The target is flavin reductase from Micromonosporaceae.

Target sequence: MTTHLPVTPAWTCGGCGADWPCQTRRCELRAEYQRAPVSLALYLAAQLVDAAQDLSHVPAGHLHHRFLGWTR

Starting nanobody, numbered sequentially rather than by an antibody scheme: QWQLVESGGGLVQAGGSLRLSCTASGFTLSITEEGWYRQTAGNEREWVALIYSDGTTKYADSVKGRFTISRDNAKNTVYLQMNSLKPEDTAVYYCTAEVYDPILDLLRLYWGQGTPVTVSS

All the structures and effects of substitutions below are computed predictions, not measurements.

The first mutant is L107I+L109F, in the binder's CDR3. In the starting design, our initial baseline, L107 rests against target L5 and V7 and forms backbone-to-backbone hydrogen bonds with P6 and T8. L109 also touches target V7 and pairs its backbone with T8. Our model estimates that the two substitutions greatly diminish binding, and it finds no reliable pose. Backbone pairing holds the chains close together, so there may be little room for differently shaped side chains, though either substitution could be responsible.

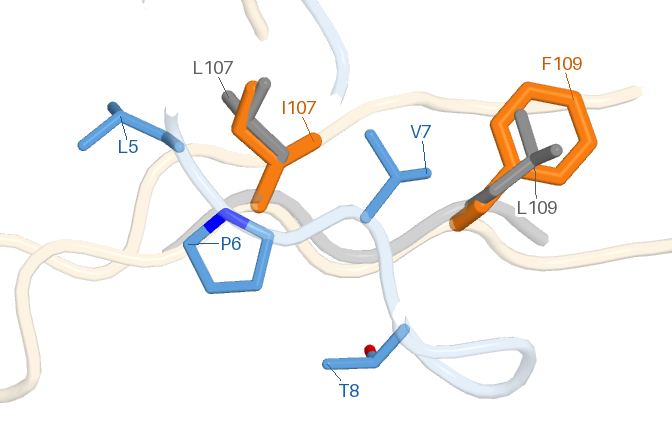
L107I+L109F beside target L5, P6, V7 and T8, with old side chains in gray, new ones in orange and target residues in blue. Only one of the repeated predictions is pictured each time, with dashes for its possible hydrogen bonds; some don't hold up in repeat predictions, and the text doesn't count them.

L107H changes only the leucine lying against target L5 and V7. It is worth a look because it severely impairs predicted binding by itself, leaving the binder without a dependable placement. Histidine offers the same backbone hydrogen-bonding groups, so the likely problem is a flat, polar ring facing two aliphatic side chains.

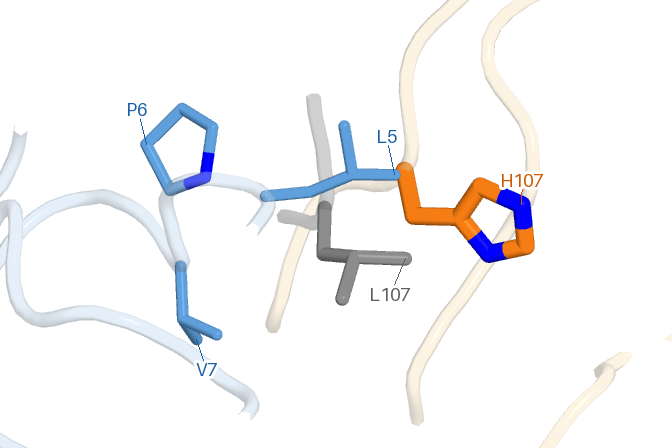
L107H laid onto the baseline pose, with target L5, P6 and V7.

Y100K+D105G alters two other CDR3 residues. Y100 leans on target L5, while D105 forms a salt bridge with target R25 and both touches and hydrogen-bonds to Y43. In terms of predicted binding, this mutant is a long step backward from the baseline. No convincing complex emerges. Losing an aromatic contact, removing a carboxylate and making the loop more flexible could each contribute.

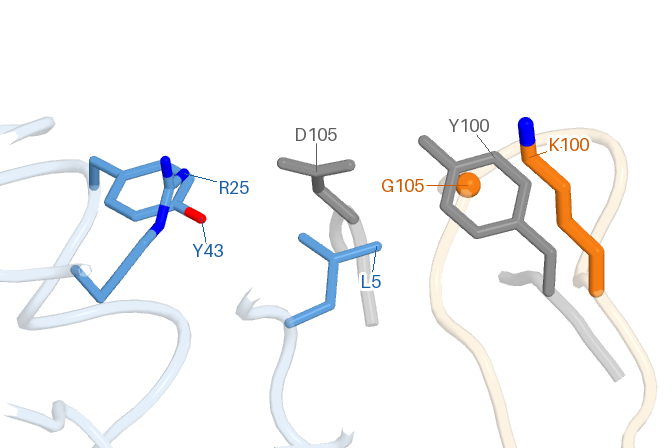
Y100K+D105G superimposed on the baseline pose, with target L5, R25 and Y43.

The binder is next altered by R108Y, at a CDR3 arginine that forms a salt bridge with target D50. Its modelled grip is loosened drastically, and its position becomes uncertain. Tyrosine can donate a hydrogen bond but carries no positive charge, which suggests that this acidic spot on the target helix needs a cationic partner.

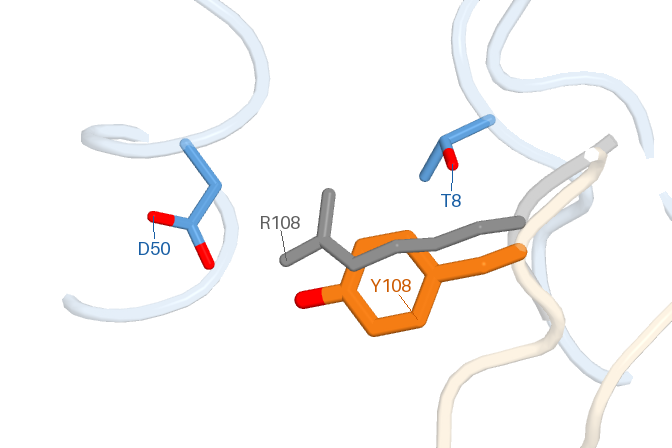
R108Y with target T8 and D50.

L109D replaces the leucine that touches target V7 and shares a backbone hydrogen bond with T8. Our model estimates that binding drops sharply, with no pose firm enough to show new contacts. A carboxylate is costly to pull out of water, and the target's valine offers nothing in return, which probably disfavors the backbone pairing here.

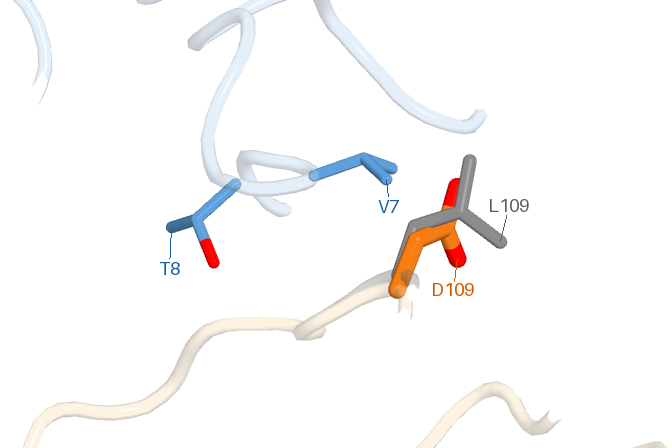
L109D next to target V7 and T8.

Y52F+D105G removes the hydroxyl from a CDR2 tyrosine that only grazes target M1, along with the aspartate side chain that engages target R25 and Y43. The pair deserves attention because it badly impairs computed binding. The binder cannot be placed with confidence. D105G is the natural suspect, since both mutants containing it fare poorly, but neither tests it alone.

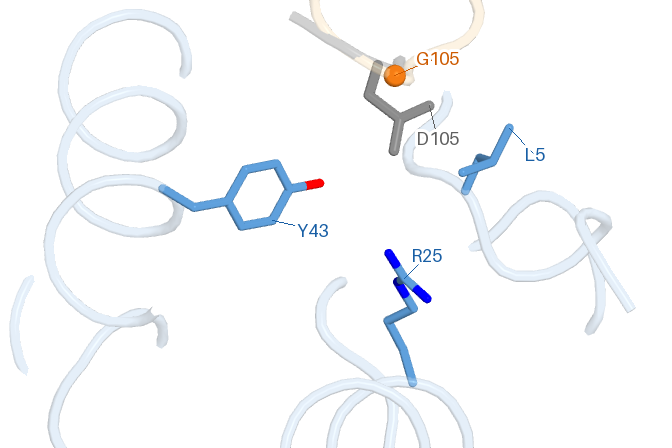
D105G with target L5, R25 and Y43.

E98W puts a large aromatic ring at a CDR3 position whose glutamate makes only glancing contact with target V7. For predicted binding, it is a major setback relative to the baseline, and no trustworthy pose remains. Such a faint original contact does not explain the loss. Tryptophan may crowd the target strand or disturb the shape of CDR3.

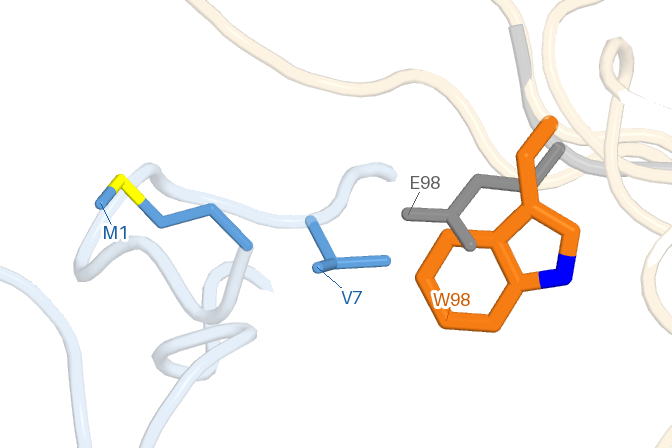
E98W near target M1 and V7.

With D105L, the aspartate that meets target R25 and Y43 is changed on its own. The binder's expected hold becomes far weaker, and the complex is poorly defined. Leucine branches at the same carbon as aspartate but can make neither the salt bridge nor the side-chain hydrogen bond, so polar chemistry seems to matter more here than filling the space.

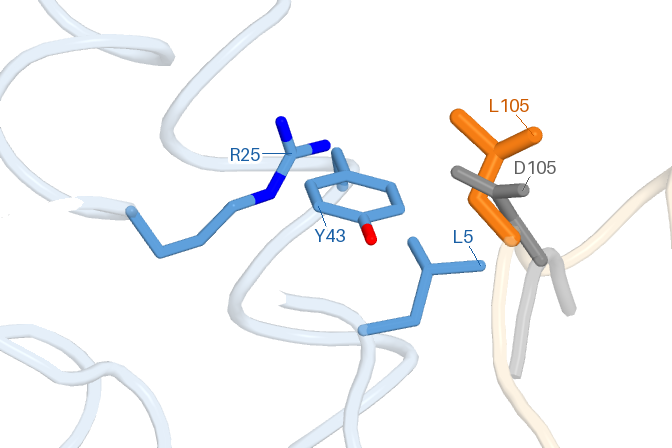
D105L alongside target L5, R25 and Y43.

E98R+L109V reverses the charge of the residue that skims target V7 and shortens the leucine lying against that same valine. The model estimates a steep fall in binding and gives no reliable arrangement of the chains. Arginine could be too long or unsuitably charged, or valine could fit poorly beside the target strand. This mutant cannot separate those possibilities.

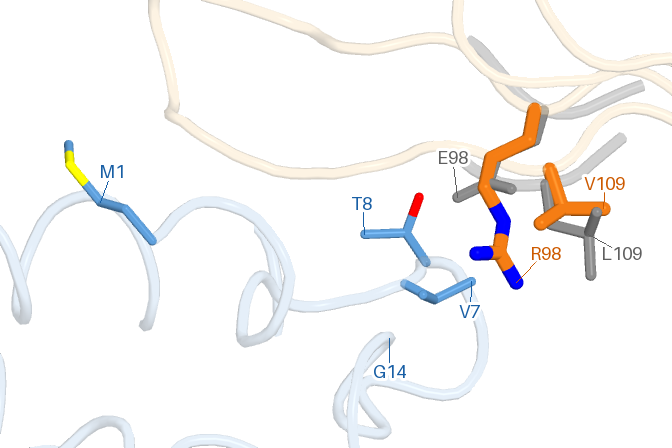
E98R+L109V with target M1, V7, T8 and G14.

L104R changes a CDR3 leucine that sits against target D50 and hydrogen-bonds through its backbone to Q47. It is worth a look because it improves predicted binding. R104 keeps the bond to Q47 and forms a salt bridge with D50, while binder D105 gains a backbone hydrogen bond to Q47. Binder R108 gives up its own bridge to D50, so the acid effectively changes partners. The gain probably comes from putting a complementary charge where a greasy side chain met a carboxylate, helped by the added bond to the helix. L104R is carried forward as the new baseline.

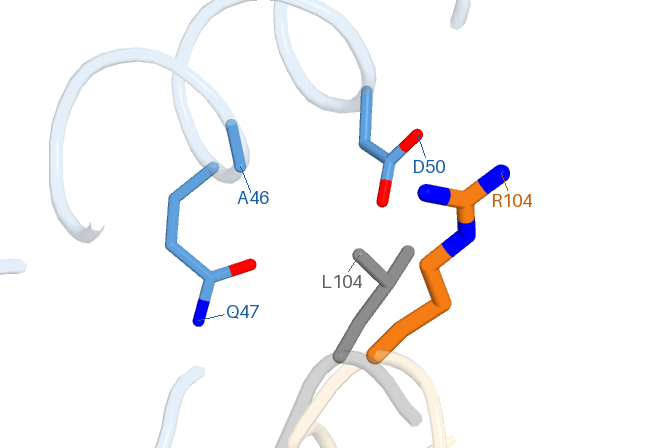
L104R beside target A46, Q47 and D50.

On that background comes T32I+D105N. T32, in CDR1, has no persistent target contact. D105 in this baseline touches and hydrogen-bonds to target Y43, and its backbone bonds to Q47. In terms of modelled binding, the pair is a step backward. I32 makes no steady contact either, N105 only brushes target L5, P6, R25 and Y43, and binder R104 loses its backbone bond to Q47. A neutral amide may be a poor stand-in for the carboxylate near R25 and Y43, although T32I could also contribute.

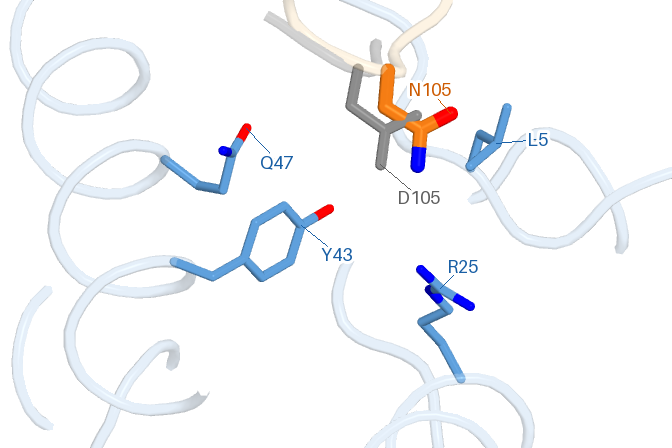
D105N among target L5, R25, Y43 and Q47.

The binder is then altered by L106R+R108Y. L106, in CDR3, nestles against target P6, T8 and W11, whereas R108 now just grazes T8. The predicted grip is loosened greatly, and no clear binding mode survives. Forcing a charge against proline and tryptophan is a plausible cause. However, R108Y was damaging alone in the starting design and may still be, even with R104 attending to target D50.

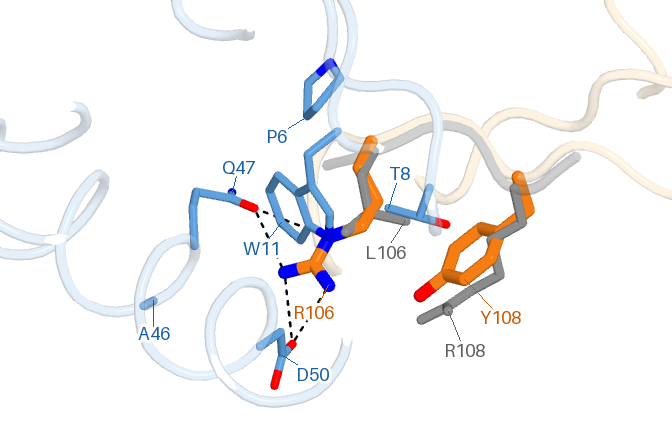
L106R+R108Y with target P6, T8, W11, A46, Q47 and D50.

L106S+R108Y pairs the same tyrosine with a small polar replacement for the leucine that covers target P6, T8 and W11. Our model again estimates much diminished binding and cannot settle on a pose. Serine would probably leave that largely nonpolar patch uncovered. Because both L106 mutants include R108Y, the case for leucine rests partly on its contacts.

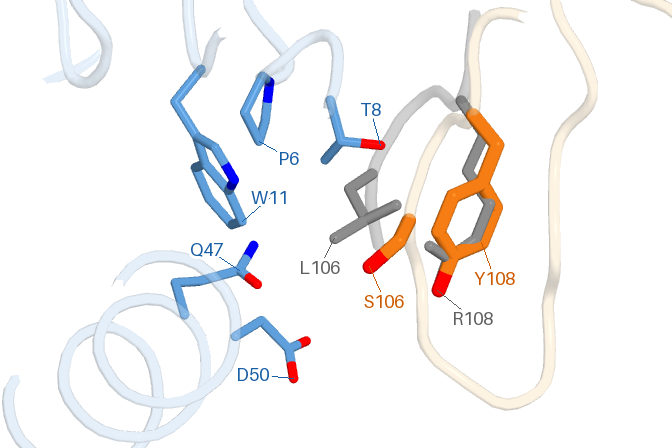
L106S+R108Y laid onto the baseline pose, with target P6, T8, W11, Q47 and D50.

E98V+R104Y replaces the glutamate at the fringe of target V7 and the arginine that bonds to target Q47 and D50. This one is informative because it impairs computed binding. Y104 retains the backbone bond to Q47 but has no salt bridge, and V98 makes no lasting target contact. Binder D105 also loses its bond to Q47, and binder L109 no longer rests on V7. The missing charge pair is the simplest explanation, with the separate effect of E98V unknown.

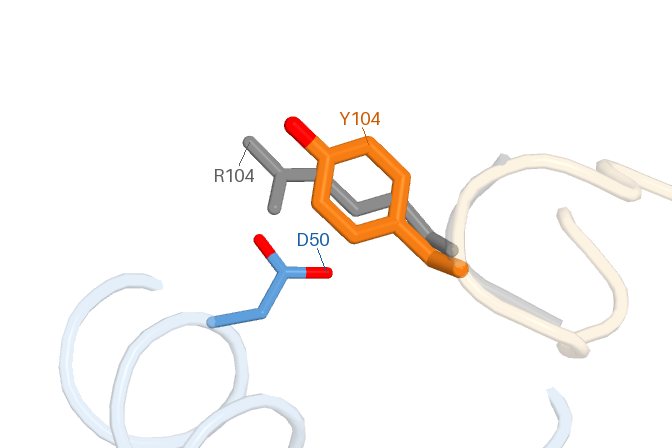
R104Y with target D50.

L107S shrinks the leucine that lies against target L5 and V7 while its backbone pairs with P6 and T8. In predicted binding, it falls far behind the baseline, with no credible pose to inspect. Serine could in principle make the same backbone bonds, so the leucine side chain probably supplies nonpolar contact that shields those bonds and keeps them aligned.

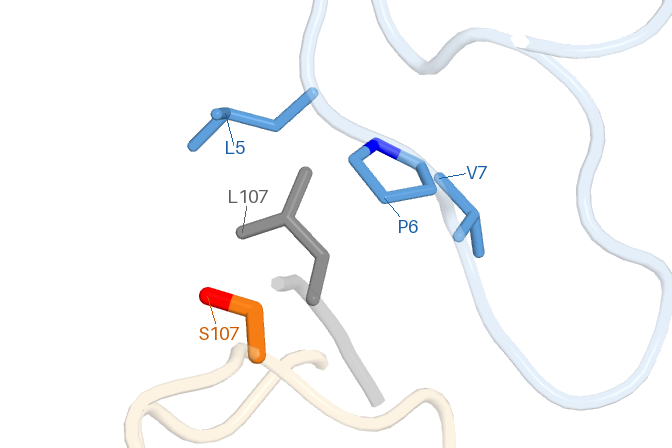
L107S overlaid on the baseline pose, with target L5, P6 and V7.

R108D+L109Y alters two neighbors, the arginine that lightly touches target T8 and the leucine that contacts V7 and pairs with the T8 backbone. The binder's modelled hold slackens severely, and its placement is unresolved. An aspartate might be repelled by target D50, and tyrosine might be too bulky beside the strand, but their effects cannot be told apart.

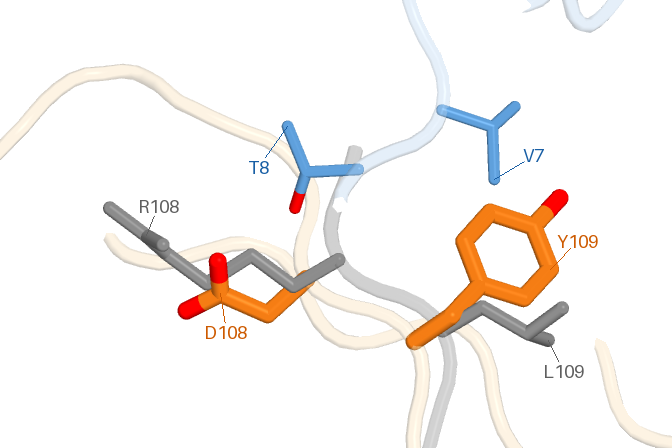
R108D+L109Y placed on the baseline pose, with target V7 and T8.

L107Q puts an amide of roughly leucine's size at the position facing target L5 and V7. The model estimates a large loss of binding and offers no dependable complex. Histidine, serine and glutamine differ widely in shape yet give the same result, which points to lost hydrophobic contact as the common cause.

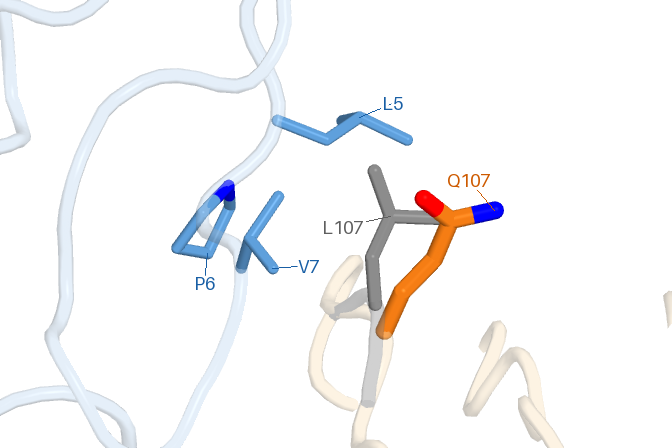
L107Q beside target L5, P6 and V7.

L29F+E98I changes a CDR1 leucine with no steady target contact and the glutamate that just reaches target V7. The combination is worth a look because it greatly improves predicted binding. F29 still has no regular contact, I98 still only brushes V7, and binder L109 loses its packing against V7, so the contacts do not explain the gain. Isoleucine may favor an extended backbone at the base of CDR3 or remove an awkward charge, while phenylalanine may fill space within the nanobody. Neither can be credited alone, and both join L104R in the baseline.

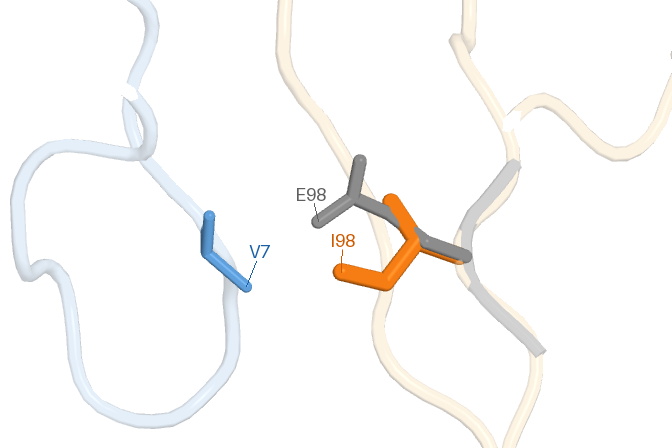
E98I near target V7.

L109H replaces a leucine whose remaining steady contact is its backbone hydrogen bond with target T8. In terms of expected binding, it is a step back from the baseline. H109 preserves that bond and even packs against target V7, so an extra contact is no guarantee of a better design. As with aspartate here, the cost may lie in putting a polar group beside a nonpolar part of the strand. Leucine stays.

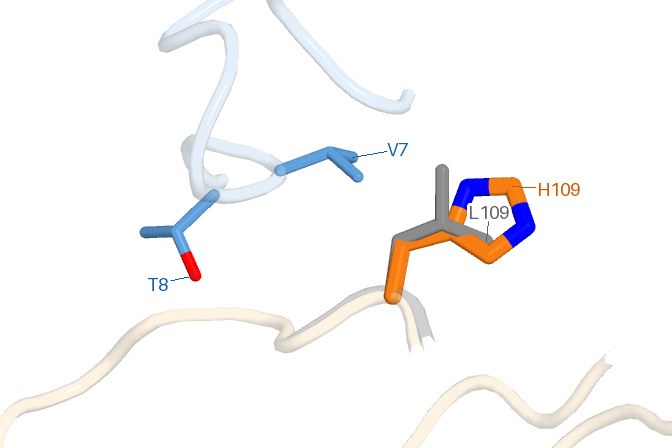
L109H with target V7 and T8.

The best design overall is L29F+E98I+L104R. It is predicted to bind far better than the starting nanobody, though confidence in its modelled interface is only moderate.

Final sequence: QWQLVESGGGLVQAGGSLRLSCTASGFTFSITEEGWYRQTAGNEREWVALIYSDGTTKYADSVKGRFTISRDNAKNTVYLQMNSLKPEDTAVYYCTAIVYDPIRDLLRLYWGQGTPVTVSS

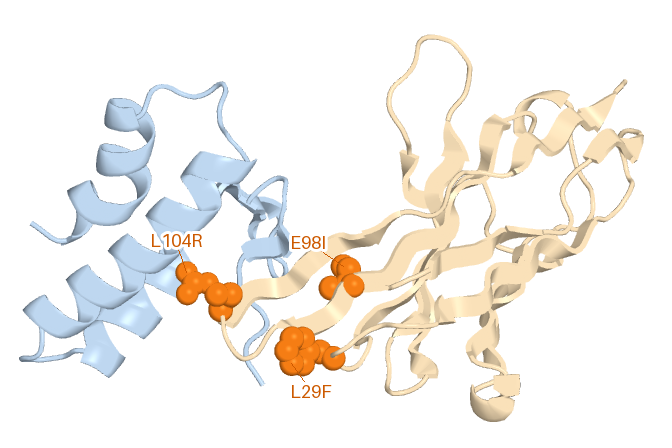
The whole final complex, with the target in pale blue, the binder in pale orange and the side chains of F29, I98 and R104 as orange spheres.

For this target, the predictions favor a CDR3 that pairs its backbone with the target's N-terminal strand and covers it with nonpolar side chains. Binder L107 and L109 supply the pairing, L107 lies against target L5 and V7, L106 covers P6, T8 and W11, and Y100 adds a contact with L5. The evidence for leucine is strongest at 107 and 109, where single polar substitutions weaken predicted binding. Positions 100 and 106 change only in combinations.

Toward the target helices, the predictions favor complementary charges. That means arginine at binder position 104, which in the final model bridges to target D50 and hydrogen-bonds to Q47 and the A46 backbone, and aspartate at 105, which engages target R25, Y43 and Q47. Binder F29 and I98 are favored as a pair, for reasons the contacts leave open.

The predictions argue against polar residues at binder positions 107 and 109, losing the carboxylate at 105, tryptophan at 98, and leaving target D50 without a positive partner. They also favor keeping binder R108, since no mutant that replaces it holds up, even after its salt bridge passes to R104.